The target is the Arabidopsis thaliana glutathione S-transferase TCHQD.

Target sequence: MQLYHHPYSIDSQRVRLALEEKGIDYTSYHVNPITGKHMDPSFFRMNPNAKLPVFRNGSHIILDTIEIIEYLERIAEVSSGIEDATFNREVVEWMRKIREWESKLFTLAHIPDNRRLYVSKFLRMVVIARMAESPDLASAYHRKLREAYDTEDKLKDPGALRRSKDHLLRLLDEVETKLEGTTYLAGNEFSMADVMLIPVLARLSLLDLEEEYISSRKNLAEYWALVRRRPSYKKVIGRYFNGWRKYATLVKTWMFVRVRSLLRKY

Starting nanobody sequence: QVQLQESGGGLVQPGGSLRLSCAASGFTFSSYAMNWVRQAPGEGREWVSSISSSGGSTYYADSVKGRFTIARDNVKNTLYLLMDSLKSDDTAVYYCARDYRYSGWYKPYFDSWGQGTQVTVSS

All structures and binding outcomes here are computed rather than measured.

## Mutant 1: S52Y + W105E

Introduced into the starting binder, S52Y + W105E is predicted to impair binding severely. Originally, S52 in CDR2 hydrogen-bonds to target E67, and W105 in CDR3 rests against target Y71 and R74. A tyrosine may crowd the first site, and a glutamate lacks the broad ring used at the second. The mutant cannot be placed reliably on the target, however, so neither explanation is certain.

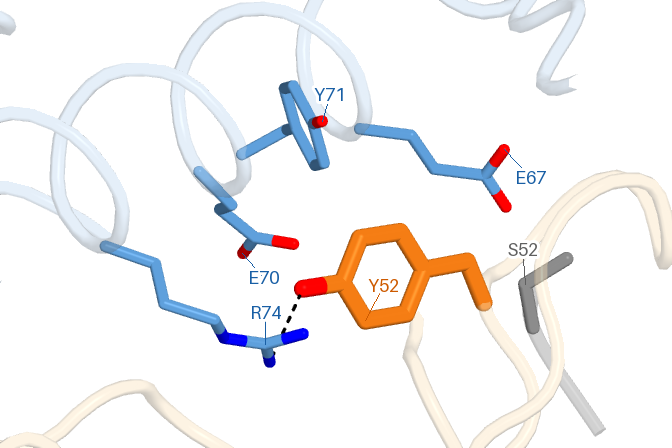
S52Y with target E67, E70, Y71 and R74, showing the old side chain in gray, the new in orange and the target in blue. Only one of the repeated predictions is pictured each time, with dashes for its possible hydrogen bonds; the text goes by what most predictions agree on, which may be fewer bonds.

## Mutant 2: S31Y + N35S + Y106S

S31Y + N35S + Y106S is likely a major setback. In the starting binder, S31 touches target R96 and hydrogen-bonds to it through the backbone, Y106 lies against target R74, and N35 makes no lasting contact. Added bulk at 31 or the missing ring at 106 could be responsible, but the modelled complex is too uncertain to tell.

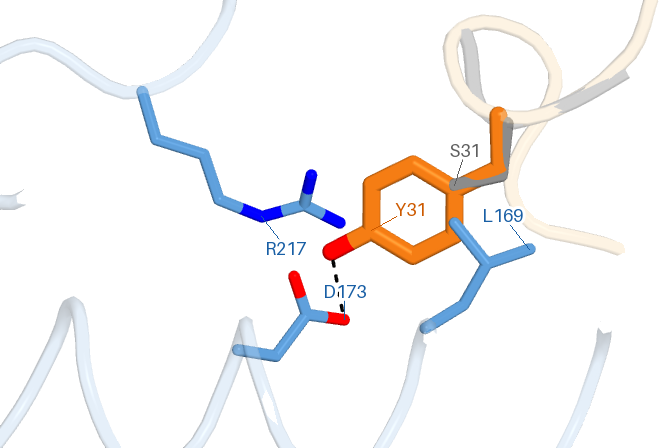
S31Y with target L169, D173 and R217, the old binder superimposed on the new pose.

## Mutant 3: S54Y + Y102H + S103Y

After S54Y + Y102H + S103Y, predicted binding falls far below that of the starting design. Binder S54 and S103 originally hydrogen-bond to target E67 and E70, respectively, through both backbone and side chain, while Y102 sits against target I66 and R96. No dependable pose emerges for the mutant. Serine holds its hydroxyl close to the backbone, a geometry that the much longer tyrosine probably cannot reproduce.

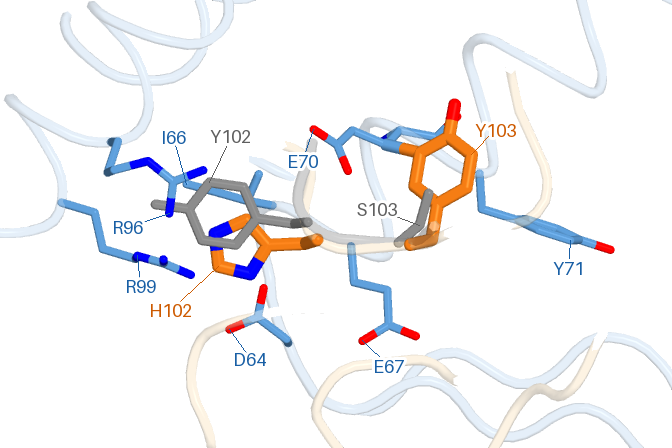
Y102H + S103Y with target I66, E67, E70 and R96.

## Mutant 4: S31D + N35S

If S31D + N35S is introduced, the computed verdict is probable impairment, so the starting design stays. Binder D31 still touches target R96, but loses the backbone hydrogen bond and sits near target E100. An acid beside an arginine looks attractive, yet repulsion from that glutamate may outweigh any benefit. Binder position 35 still has no stable contact.

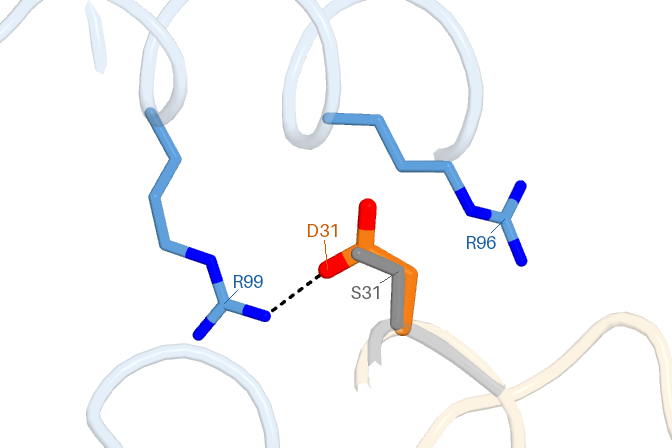
S31D with target R96 and R99.

## Mutant 5: Y100W + W105Y + Y106W

With Y100W + W105Y + Y106W, the binder is expected to bind more tightly, making this the best design so far. In CDR3, W100 keeps the contacts with target R89, V92 and R96 and adds N88. Binder Y105 gives up target Y71 but gains a hydrogen bond to R74, while binder W106 covers target E70 as well as R74.

Nearby, binder K107 gains salt bridges to target E77 and E83, although binder R98 approaches the like-charged target R89. Broader aromatic packing plausibly helps, but no single change can take the credit.

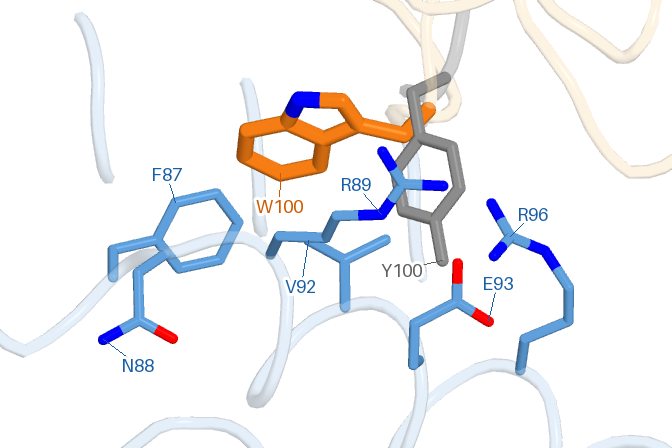
Y100W with target N88, R89, V92 and R96.

## Mutant 6: S50T + G104S

Added to the best design so far, S50T + G104S probably impairs predicted binding and is dropped. Binder G104 only grazes target E70, and neither new residue makes a steady contact. The cost may be indirect: binder S52 and R101 lose packing against target E67 and E70, respectively, even as binder Y105 gains some.

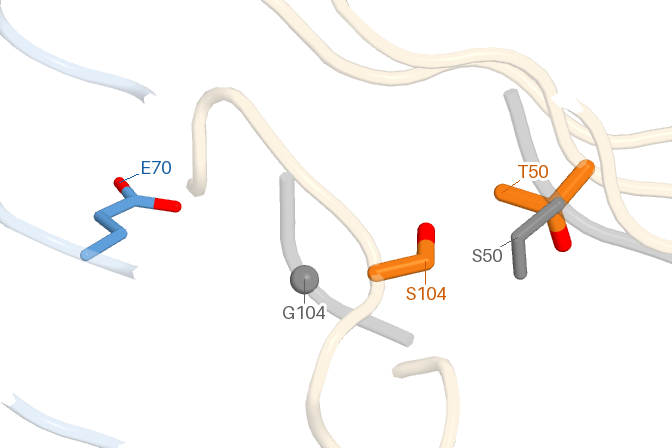
S50T + G104S with target E70.

## Mutant 7: G104N

G104N is likely a wash and is not kept. The asparagine finds no lasting partner, and the surrounding contacts shift just as in the previous mutant. Those shifts alone therefore do not explain that mutant's probable decline.

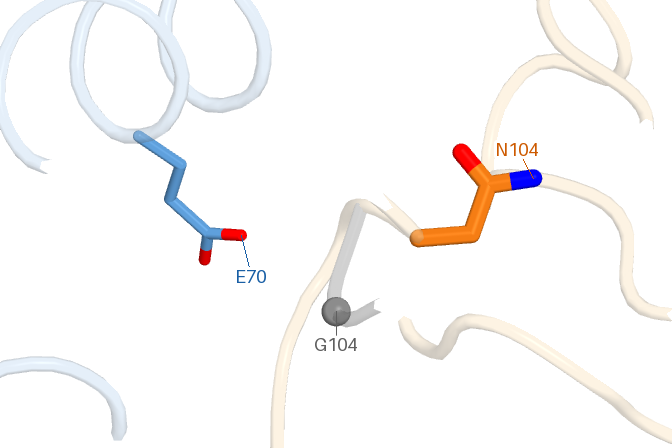
G104N with target E70.

## Mutant 8: S57T + Y109E

Per the model, binding after S57T + Y109E moves upward, and both changes are carried forward. Binder position 57 has no stable contact before or after. Position 109 trades a hydrogen bond to target E83 for a faint contact with target R89. That arginine is no longer close to binder R98, though it also loses packing against binder D111. A better local charge balance may explain the gain, but the changes are not tested separately.

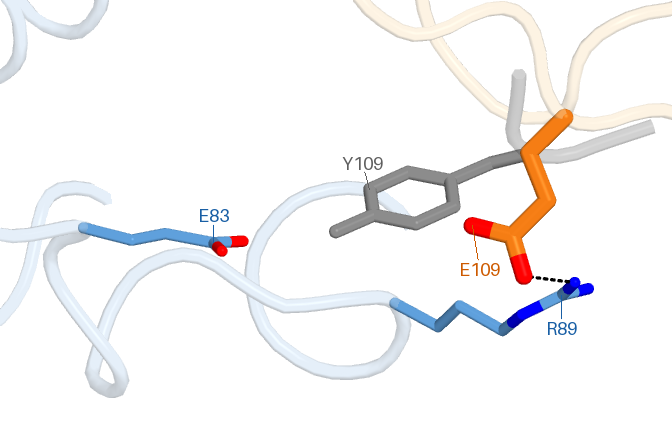
Y109E with target E83 and R89.

## Mutant 9: T57I + G104N

For T57I + G104N, the predicted verdict is essentially no change, and the pair is set aside. Binder I57 only brushes target E67, and N104 holds no contact. Binder S103 gains a hydrogen bond to target E70 while binder K107 loses its salt bridge to target E83, among other shifts that may cancel out.

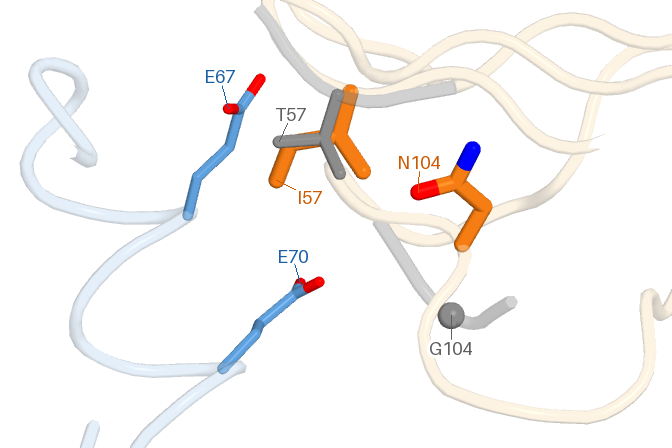
T57I + G104N with target E67 and E70.

## Mutant 10: Y102E

With Y102E, the binder is expected to bind less tightly, so the tyrosine stays. Its ring lies against target I66, V92 and R96. The glutamate forms salt bridges to target R96 and R99, but retains packing only with I66 and comes near the acidic D64. New salt bridges apparently do not make up for lost packing and a nearby like charge.

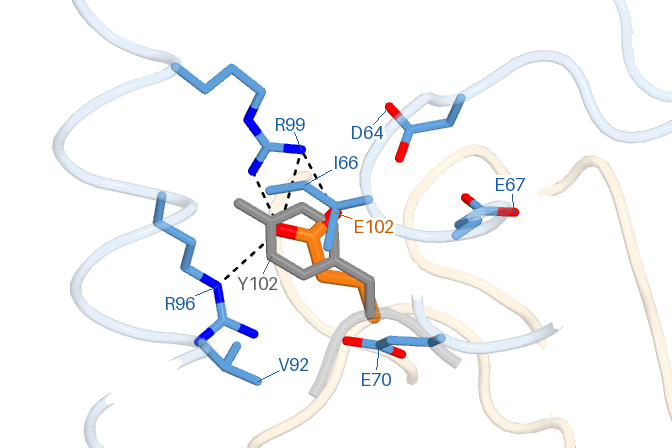
Y102E with target D64, I66, V92, R96 and R99.

## Mutant 11: T28K + G104N

When introduced into this binder, T28K + G104N slightly improves predicted binding, and both changes are kept. Binder K28, like the threonine before it, hardly reaches target E100, and N104 again has no steady partner. Binder S103 and Y105 gain hydrogen bonds to target E70 and H60, respectively, while some other contacts disappear. Since G104N looks neutral in earlier mutants, a loose attraction between lysine and glutamate is plausible, though unproven.

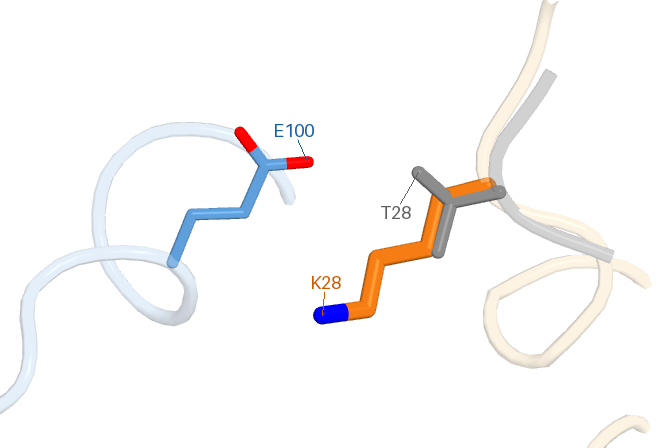
T28K with target E100.

## Mutant 12: T57Q

T57Q likely makes little difference and is not adopted. Where the threonine only skims target H60, the longer glutamine rests against it and hydrogen-bonds to the backbone of target I61. Extra contacts do not always translate into stronger predicted binding.

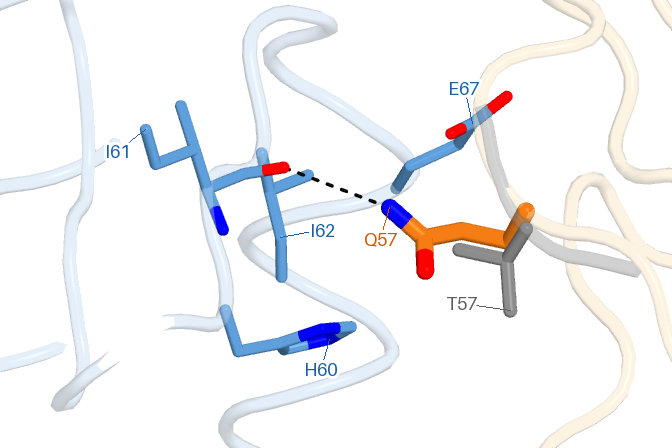
T57Q with target H60, I61, I62 and E67.

## Mutant 13: W100L + W106R

After W100L + W106R, modelled binding drops below that of the best design so far. Binder L100 loses the tryptophan's contacts with target N88 and V92, though it picks up F87. Binder R106 forms salt bridges to target E73 and E77, but no longer covers E70 or F87. Either lost ring could account for the decline, and both tryptophans stay.

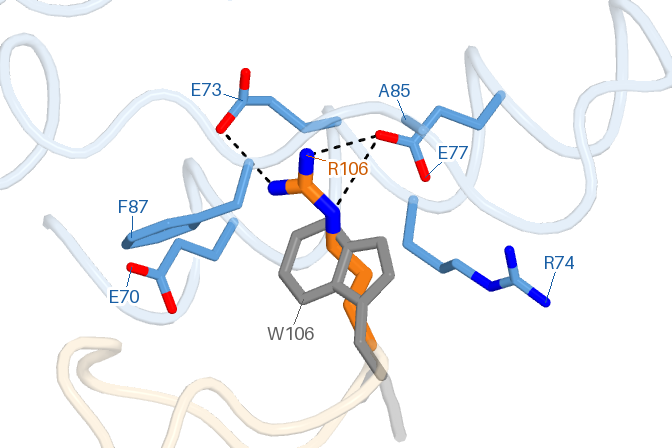
W106R with target E70, E73, R74, E77 and F87.

## Mutant 14: S31Q + Y102F + S103Y

If S31Q + Y102F + S103Y is introduced, the computed verdict is severe impairment. Binder Q31 adds a hydrogen bond to target E100, and F102 and Y103 both pack more widely. However, position 103 loses its side-chain hydrogen bond to target E70, and binder Y105 loses packing with target Y71 and hydrogen bonds to H60 and R74. Bulk at 103 may displace the loop. Both mutants containing S103Y fare badly, but neither isolates it.

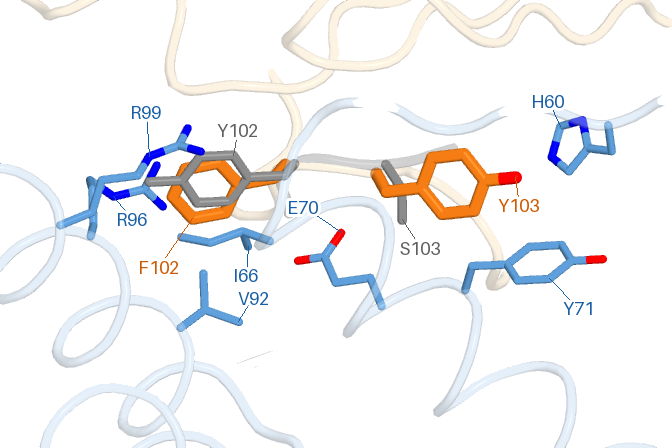
Y102F + S103Y with target I66, E70, Y71, V92 and R96.

## The resulting design

The best design overall is mutant 11, which carries T28K + S57T + Y100W + G104N + W105Y + Y106W + Y109E. It has a confidently modelled interface and is predicted to bind far better than the starting nanobody.

Final sequence: QVQLQESGGGLVQPGGSLRLSCAASGFKFSSYAMNWVRQAPGEGREWVSSISSSGGTTYYADSVKGRFTIARDNVKNTLYLLMDSLKSDDTAVYYCARDWRYSNYWKPEFDSWGQGTQVTVSS

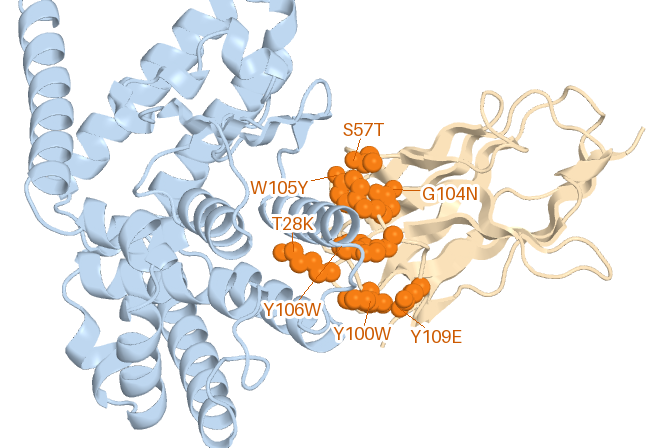
The final complex, with the target in pale blue, the binder in pale orange and the changed side chains as orange spheres.

Against this largely helical site, the predictions favor an aromatic CDR3: W100 on target N88, R89 and V92; Y102 on target I66, V92 and R96; Y105 on target H60, Y71 and R74; and W106 across target E70, E73, R74 and F87. They also favor keeping small serines where the binder hydrogen-bonds closely, with S31 at target R96, S52 to S54 at target E67, and S103 at target E70. An acid at binder position 109 may help, while position 57 tolerates several side chains.

The predictions argue against trading the rings for charged residues, even when salt bridges form, and against enlarging those serines, although the latter warning rests on mutants with several changes at once.